Nanobody variants against a bacterial phosphatidylinositol kinase

The starting design is a 117-residue nanobody (VHH) that sits against a helical patch and neighboring loops of a bacterial phosphatidylinositol kinase.

Target sequence, possibly one domain of the protein: MNRKGKVFFNGTPAGVIEQNDDGYIFAYDKEYLEDKSSKPISLTLPMRDEPYTSKTIFPFFDGLIPEGWLLDIATNNWKLNPRDRMGLLLAVCGDCIGAVHIEEIKA

Starting design: QLQLVESGGGLVQAGGSLRLSCTASGSSDAYGWFRQGPGKEREFVASINLITGRIYYVDSVKGRFTISRDNAKNTLYLQMNSLKSEDTAVYYCAAVVFEELRIKFHWGKGTRVTVSS

This is the structural model for those sequences.
Amino acid sequence: MNRKGKVFFNGTPAGVIEQNDDGYIFAYDKEYLEDKSSKPISLTLPMRDEPYTSKTIFPFFDGLIPEGWLLDIATNNWKLNPRDRMGLLLAVCGDCIGAVHIEEIKA
Amino acid sequence: QLQLVESGGGLVQAGGSLRLSCTASGSSDAYGWFRQGPGKEREFVASINLITGRIYYVDSVKGRFTISRDNAKNTLYLQMNSLKSEDTAVYYCAAVVFEELRIKFHWGKGTRVTVSS
């Protein structure tokens, strides 16, 4: 079972974050890497061709999930599972107040 | 669709008080106040969850600002006391909704608050 999110940096498609049975994968889009004006989405995820992999959610993406007041609304009002970090990321970060937003890619 | 109109901004001396209002054309289960200072990103100030009754504040305004709501008037308030020059910003009202399996914000146009020394 795979869940995927299209990652935007300042409104520009930058890459894809994926969750699968083995963990998480983040890869920059080839077009993004070829644009000389592009910057990494995080200092912890330098631009490169090879995907990043991790058994747990990358700290940068986990840090995008709001804590406190917005998490209270997401879990208590809308019953989102607070342990499902990828699900929270996809639900919350589609309208984030920062430079990065994420849109779920449906199969 | 959901529309939010802020009012009550203005010029006030440091140490003074100001009350912001936000009237909504529809309903939402949660509301907040945000602000954007000169050359800064929009930041969270206060929120109220109408389902749980929980209220949150950013640390820099705790004890000085109070969020409240008049359900009959569908109006959100922010009482701002002991104002500091650092509070100078455009203040935005926001409604937080869950649409299409996503959390979405509906924003007002903002009201300007200037705190002079």
């Amino acid at each position: 079972m795979n869940r995927k999110g299209k990652v935007f940096f300042n409104g520009t498609p930058a890459g894809v974050i994926e969750q699968n049975d083995d963990g998480y994968i983040f890869a920059y889009d080839k077009e993004y890497l070829e644009d000389k004006s592009s910057k990494p989405i995080s200092l912890t995820l330098p631009m490169r061709d090879e995907p990043y992999t991790s058994k747990t959610i990358f700290p940068f993406f986990d840090g995008l999930i709001p804590e406190g007041w917005l998490l209270d609304i997401a879990t208590n009002n809308w019953k989102l599972n607070p342990r499902d970090r990828m699900g929270l990321l996809l639900a919350v970060c589609g309208d984030c107040i920062g430079a990065v937003h994420i849109e779920e890619i449906k199969a | 669709q959901l529309q939010l109109v802020e009012s009550g901004g203005g010029l006030v001396q440091a140490g003074g008080s100001l009350r912001l209002s936000c009237t909504a054309s529809g309903s939402s289960d949660a509301y907040g106040w945000f602000r954007q200072g000169p050359g800064k990103e929009r930041e969270f100030v206060a929120s109220i969850n109408l389902i749980t009754g929980r209220i949150y504040y950013v640390d820099s305004v705790k004890g000085r600002f109070t969020i409240s709501r008049d359900n009959a008037k569908n109006t959100l308030y922010l009482q701002m006391n002991s104002l500091k020059s650092e509070d100078t910003a455009v203040y935005y009202c926001a409604a937080v909704v869950f649409e299409e399996l996503r959390i979405k914000f509906h924003w007002g146009k903002g009201t300007r608050v200037t705190v002079s020394s």

Numbering is sequential along each chain and follows no antibody scheme. Binder F34, F44, S47, Y56, V96 and F105 gather around target W69, while binder V96, F98 and I103 lie against target W78. Target D72 takes hydrogen bonds from binder N49 and T52 and a salt bridge from binder R54.

Every structure and binding outcome here comes from computational prediction, with nothing measured. Each mutant is made from the best design so far, the incumbent, and compared with it.

Problem: Which binds more tightly, the incumbent or the mutant with I to P at position 103?

Solution: The incumbent, by prediction. Binder I103 nestles among target L70, A74, W78 and V92 and forms a backbone hydrogen bond with target A91. The proline mutant cannot be placed reliably. Proline lacks an amide hydrogen and restricts the backbone, so it may disrupt that pairing.

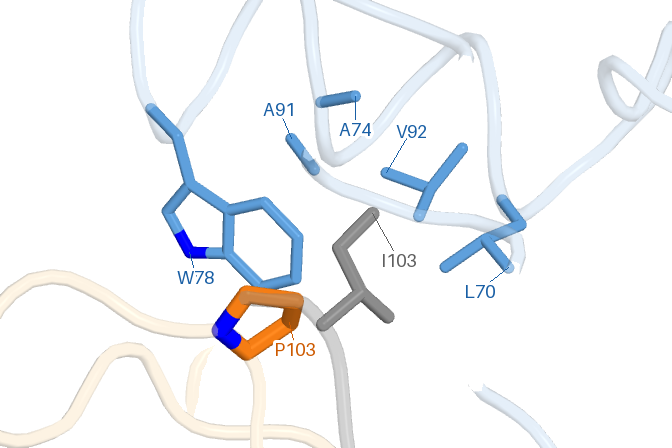
I to P at position 103, with the old side chain gray, the new one orange, and target L70, A74, W78, A91 and V92 blue. In every panel, a dashed line is a polar contact in that particular model; the text counts only contacts that most of the models share.

Problem: With I to M at position 103, does binding match, exceed or fall short of the incumbent's?

Solution: It is predicted to exceed it, and the substitution is carried forward. Methionine gives up target A74 but keeps L70, W78, V92 and the backbone bond to A91. Since it gains no partner, its flexible, unbranched chain may simply fit this hydrophobic patch more comfortably.

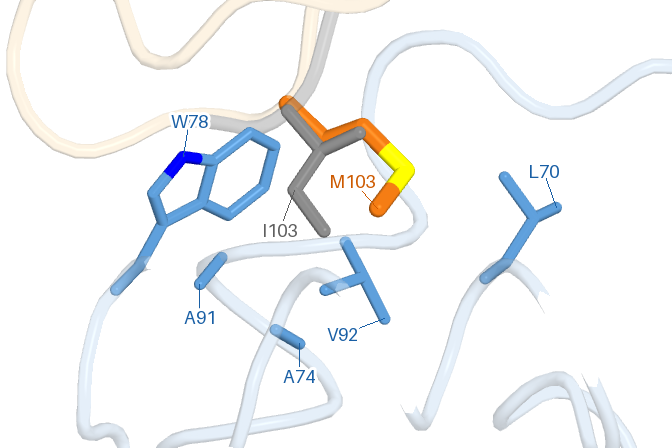
I to M at position 103, beside target L70, A74, W78, A91 and V92.

Problem: Does R to Y at position 102 weaken or strengthen the binder's grip?

Solution: It strengthens the modelled grip, and this mutant becomes the incumbent. Arginine only skims the target around L90 and A91. Tyrosine rests against both and against target E104, to which it also hydrogen-bonds. A ring tipped with a hydroxyl plausibly suits this partly greasy, partly acidic surface. Binder V96 also gains contact with target L70, and binder W107 with target I97.

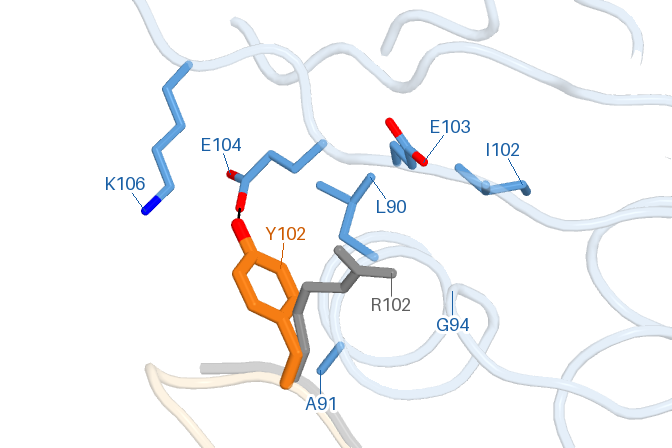
R to Y at position 102, with target residues including L90, A91 and E104.

Problem: Would I regret ordering F to V at position 105?

Solution: Probably, as predicted binding gets far worse. Binder F105 covers target W69, L70 and D95, with a backbone hydrogen bond to D95. The valine mutant has no dependable placement, suggesting that a small branched side chain cannot replace the ring.

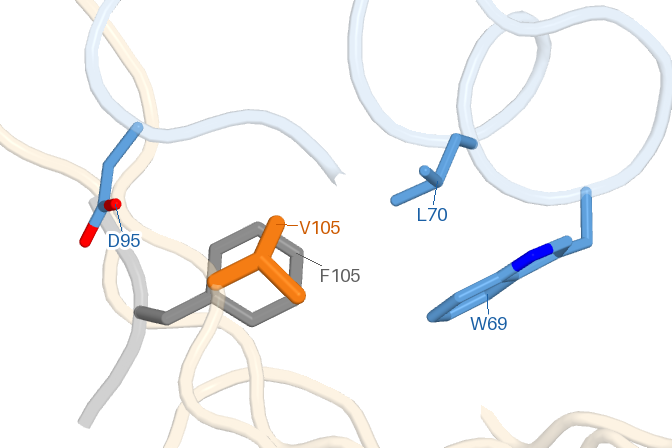
F to V at position 105, beside target W69, L70 and D95.

Problem: Could F to M at position 98 weaken the interaction?

Solution: Unlikely; it is expected to stay similar, so the incumbent stands. Phenylalanine touches target W78 and L80, whereas methionine reaches only W78. A new contact between binder M103 and target I73 may offset the loss.

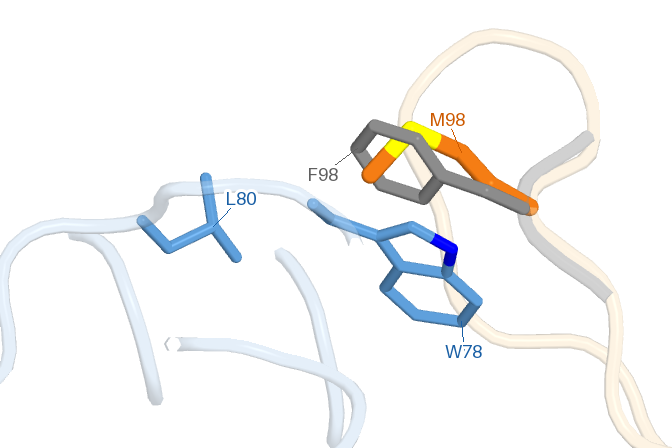
F to M at position 98, beside target W78 and L80.

Problem: Which binds more tightly, the incumbent or the mutant with V to T at position 97 and L to R at position 101?

Solution: The mutant is predicted to, and both substitutions are kept. Binder position 97 only brushes target W78, before and after. Binder L101 hardly reaches target A91, while arginine forms a salt bridge with target E104. Binder V96 loses target I73. The charge pair is the most visible gain, but this comparison cannot credit either substitution alone.

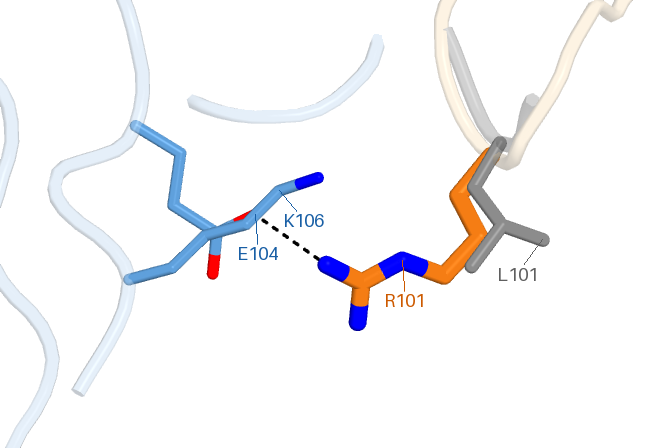
L to R at position 101, beside target E104 and K106.

Problem: With Y to W at position 56 and R to T at position 101, does binding match, exceed or fall short of the incumbent's?

Solution: Computed binding falls short. Tryptophan keeps the tyrosine's contacts with target G68 and W69 but loses D72. Threonine gives up the salt bridge to target E104 and merely grazes A91. Either loss, or both, could be responsible.

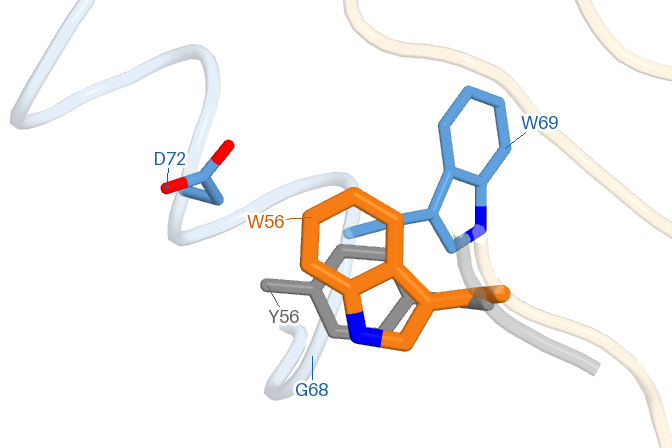
Y to W at position 56, beside target G68, W69 and D72.

Problem: Now that the binder carries T97 and R101, does F to M at position 98 weaken or strengthen its grip?

Solution: Neither; the predicted grip is essentially unchanged, and F98 stays. Methionine again holds target W78 and releases L80, while binder V96 trades target L70 for I73. A flexible hydrophobic chain seems an adequate stand-in for the ring.

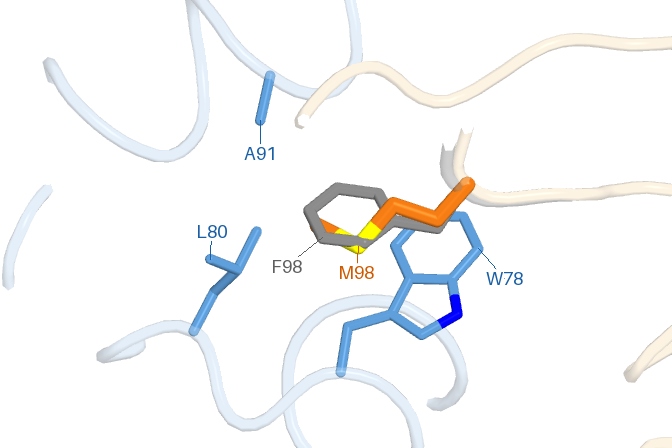
F to M at position 98, beside target W78, L80 and A91.

Problem: Would I regret ordering Y to S at position 56 together with R to K at position 101?

Solution: Probably, since modelled binding worsens. Tyrosine lies across target G68, W69 and D72, while little serine scarcely reaches W69. Lysine keeps the positive charge but not the salt bridge to target E104. Binder F105 also loses target W69. Thinner packing around that tryptophan is a plausible cause, though the two substitutions cannot be separated here.

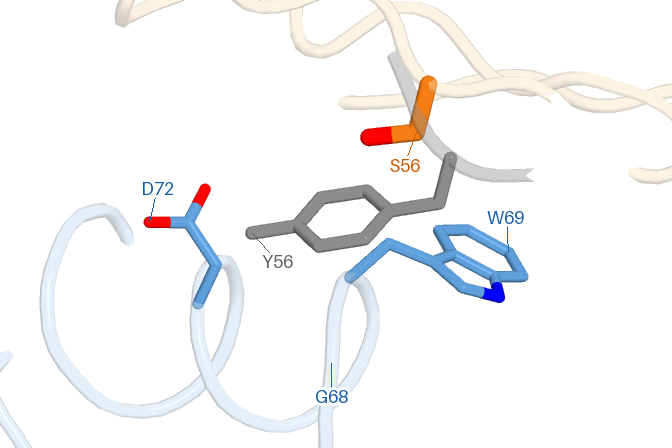
Y to S at position 56, beside target G68, W69 and D72.

Problem: Could I to Y at position 51 weaken the interaction?

Solution: Unlikely; it is predicted to stay similar, and the incumbent remains. Isoleucine touches target N77, and tyrosine adds N76. Binder D29 gains a backbone hydrogen bond to target N77 and contact with W78, and binder Y56 hydrogen-bonds to target D72. The contacts do not explain why these additions bring no benefit.

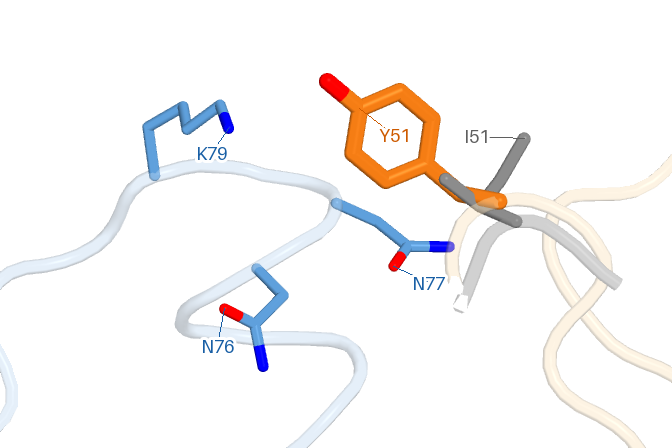
I to Y at position 51, beside target N76, N77 and K79.

Problem: Which binds more tightly, the incumbent or the mutant with F to V at position 98?

Solution: The incumbent is expected to. Valine keeps target W78 and loses L80. Binder V96 and M103 pick up target I73, and V96 leaves target L70. Methionine at position 98 also loses L80 without a penalty, so valine's short, branched shape may be the trouble, perhaps covering W78 less well.

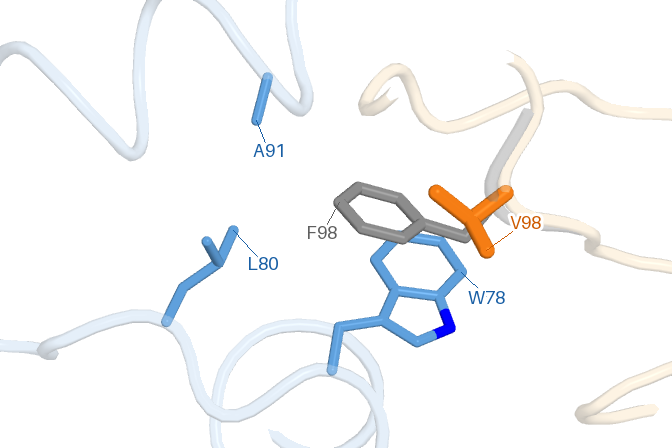
F to V at position 98, beside target W78, L80 and A91.

Problem: With V to M at position 96, does binding match, exceed or fall short of the incumbent's?

Solution: Predicted binding exceeds it, making this mutant the incumbent. Valine touches target W69, L70 and W78, and methionine only the two tryptophans. Binder N49 and R54 now press against target D72, and binder F105 exchanges target L70 for I97. Methionine's polarizable sulfur often pairs well with aromatic rings, and may help the interface settle here.

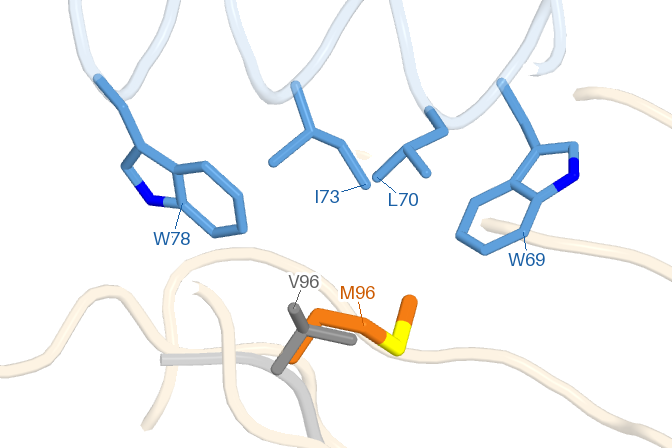
V to M at position 96, beside target W69, L70, I73 and W78.

Problem: Do F to Y at position 98 and M to Q at position 103 together weaken or strengthen the grip?

Solution: They weaken the computed grip. Tyrosine preserves the contacts with target W78 and L80. Glutamine keeps target W78, V92 and the backbone bond to A91 but loses L70, and binder N49 no longer presses on target D72. A polar amide may suit the hydrophobic patch poorly, although the tyrosine's hydroxyl could also carry a cost.

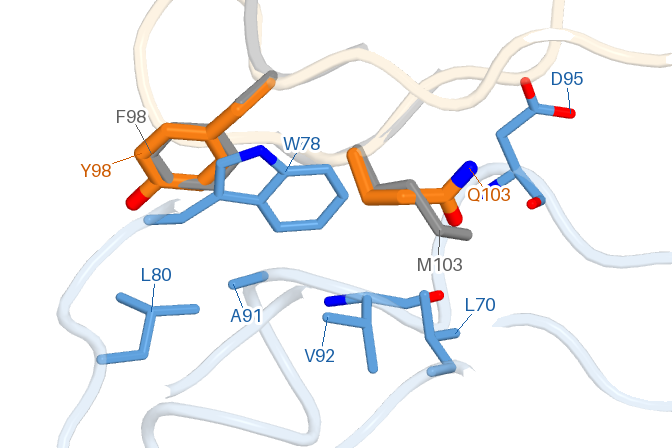
M to Q at position 103 and F to Y at position 98, with target residues including L70, W78, L80 and V92.

Problem: Would I regret ordering Y to R at position 102?

Solution: Probably; predicted binding gets worse. Tyrosine's packing against target L90 and E104 and its hydrogen bond to E104 give way to glancing contacts. Arginine forms no salt bridge despite the nearby acid, which suggests that fit matters more than charge here.

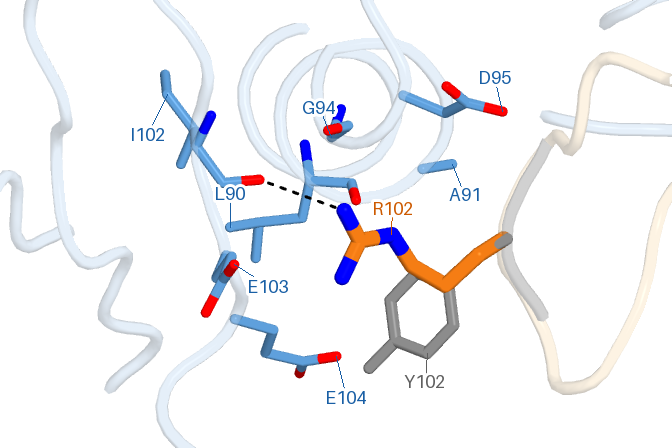
Y to R at position 102, with target residues including L90, A91 and E104.

Problem: Could R to G at position 101 weaken the interaction?

Solution: Unlikely; modelled binding stays similar, and R101 is retained. Glycine loses the salt bridge to target E104 and only brushes A91, while binder N49 loses its packing against target D72. Arginine also lies near the positively charged target K106, so repulsion may cancel some of the attraction. The bridge appears dispensable.

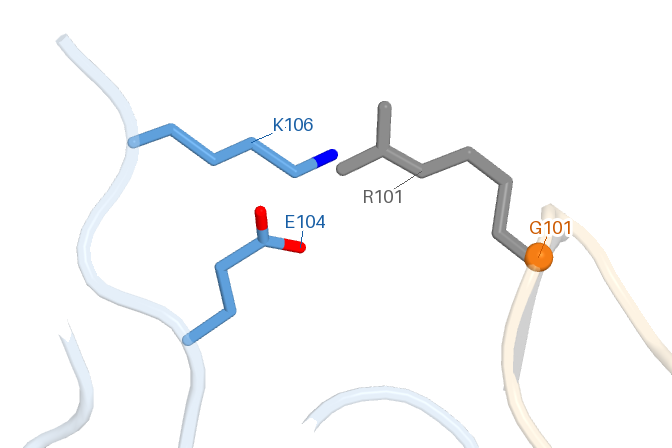
R to G at position 101, beside target E104 and K106.

Problem: Which binds more tightly, the incumbent or the mutant with F to L at position 98 and M to I at position 103?

Solution: The incumbent, by a wide predicted margin. Leucine keeps target W78 but loses L80. Isoleucine retains methionine's contacts and adds packing against target A91. Binder Y102 loses target L90, while binder E41 and M96 gain target G98 and I73 respectively. The direction agrees with the earlier preference for methionine at position 103, but the contacts do not explain the size of the drop.

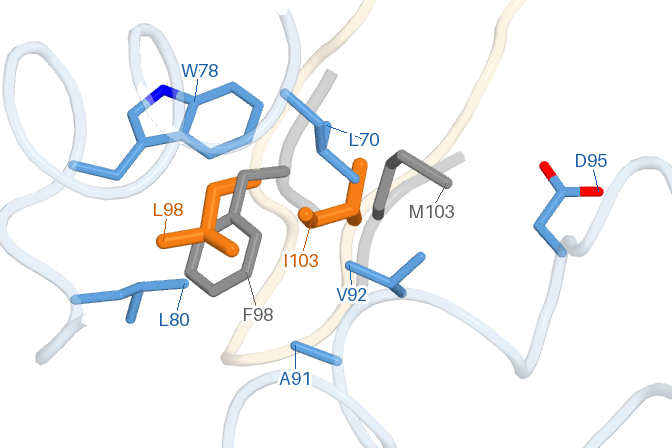
M to I at position 103 and F to L at position 98, with target residues including L70, W78, L80 and A91.

Problem: With Y to R at position 102 and M to L at position 103, does binding match, exceed or fall short of the incumbent's?

Solution: It is predicted to fall short. Leucine keeps methionine's partners, but arginine loses the tyrosine's hold on target L90 and E104. Binder R101 loses its salt bridge, and binder N49 its packing against target D72. Arginine at position 102 is unfavorable alone, so leucine's own effect remains unknown.

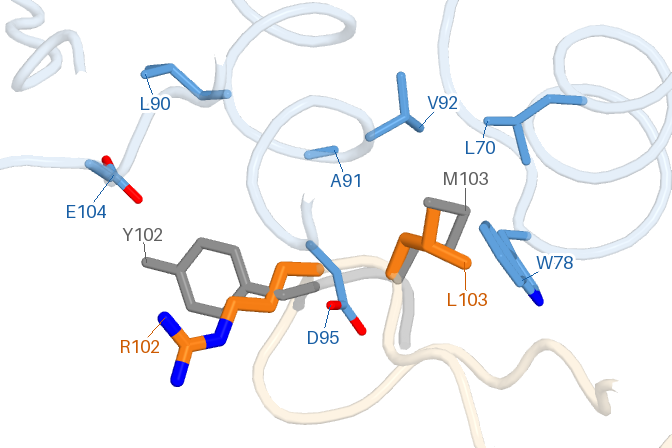
M to L at position 103 and Y to R at position 102, with target residues including L70, W78, L90 and E104.

Problem: Does F to W at position 98 weaken or strengthen the grip?

Solution: Neither; the expected grip is about the same, and F98 stays. Tryptophan keeps target W78 and L80 and extends to A91. The site seems to accommodate a larger ring without rewarding it.

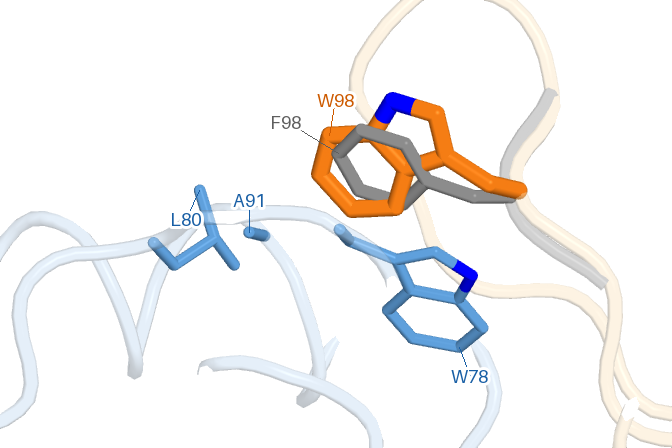
F to W at position 98, beside target W78, L80 and A91.

The best design overall carries V to M at position 96, V to T at position 97, L to R at position 101, R to Y at position 102 and I to M at position 103. It is predicted to bind far better than the start, with a confidently modelled interface.

Final design: QLQLVESGGGLVQAGGSLRLSCTASGSSDAYGWFRQGPGKEREFVASINLITGRIYYVDSVKGRFTISRDNAKNTLYLQMNSLKSEDTAVYYCAAMTFEERYMKFHWGKGTRVTVSS

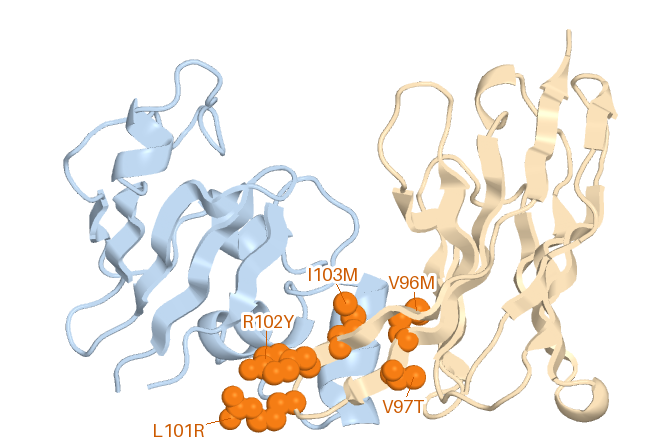
The whole final complex, with the target pale blue, the binder pale orange and the side chains that differ from the start as orange spheres.

The predictions favor a binder that covers the target's hydrophobic surface around W69 and W78. Methionine does better than valine at binder position 96 and better than isoleucine at 103, where the backbone pairs with target A91. Binder position 105 favors phenylalanine, and 102 favors tyrosine against target L90 and E104. Binder position 98 accepts a large or long hydrophobic side chain: phenylalanine, tryptophan or methionine. Binder Y56 seems worth keeping, though its replacements come only in double mutants, and the polar contacts from binder N49, T52 and R54 to target D72 persist untested. Binder positions 51 and 101 appear more forgiving. In the binder, the predictions argue against valine at 98, arginine at 102, proline at 103 and the pairing of Y98 with Q103, and most strongly against valine at 105 and the pairing of L98 with I103.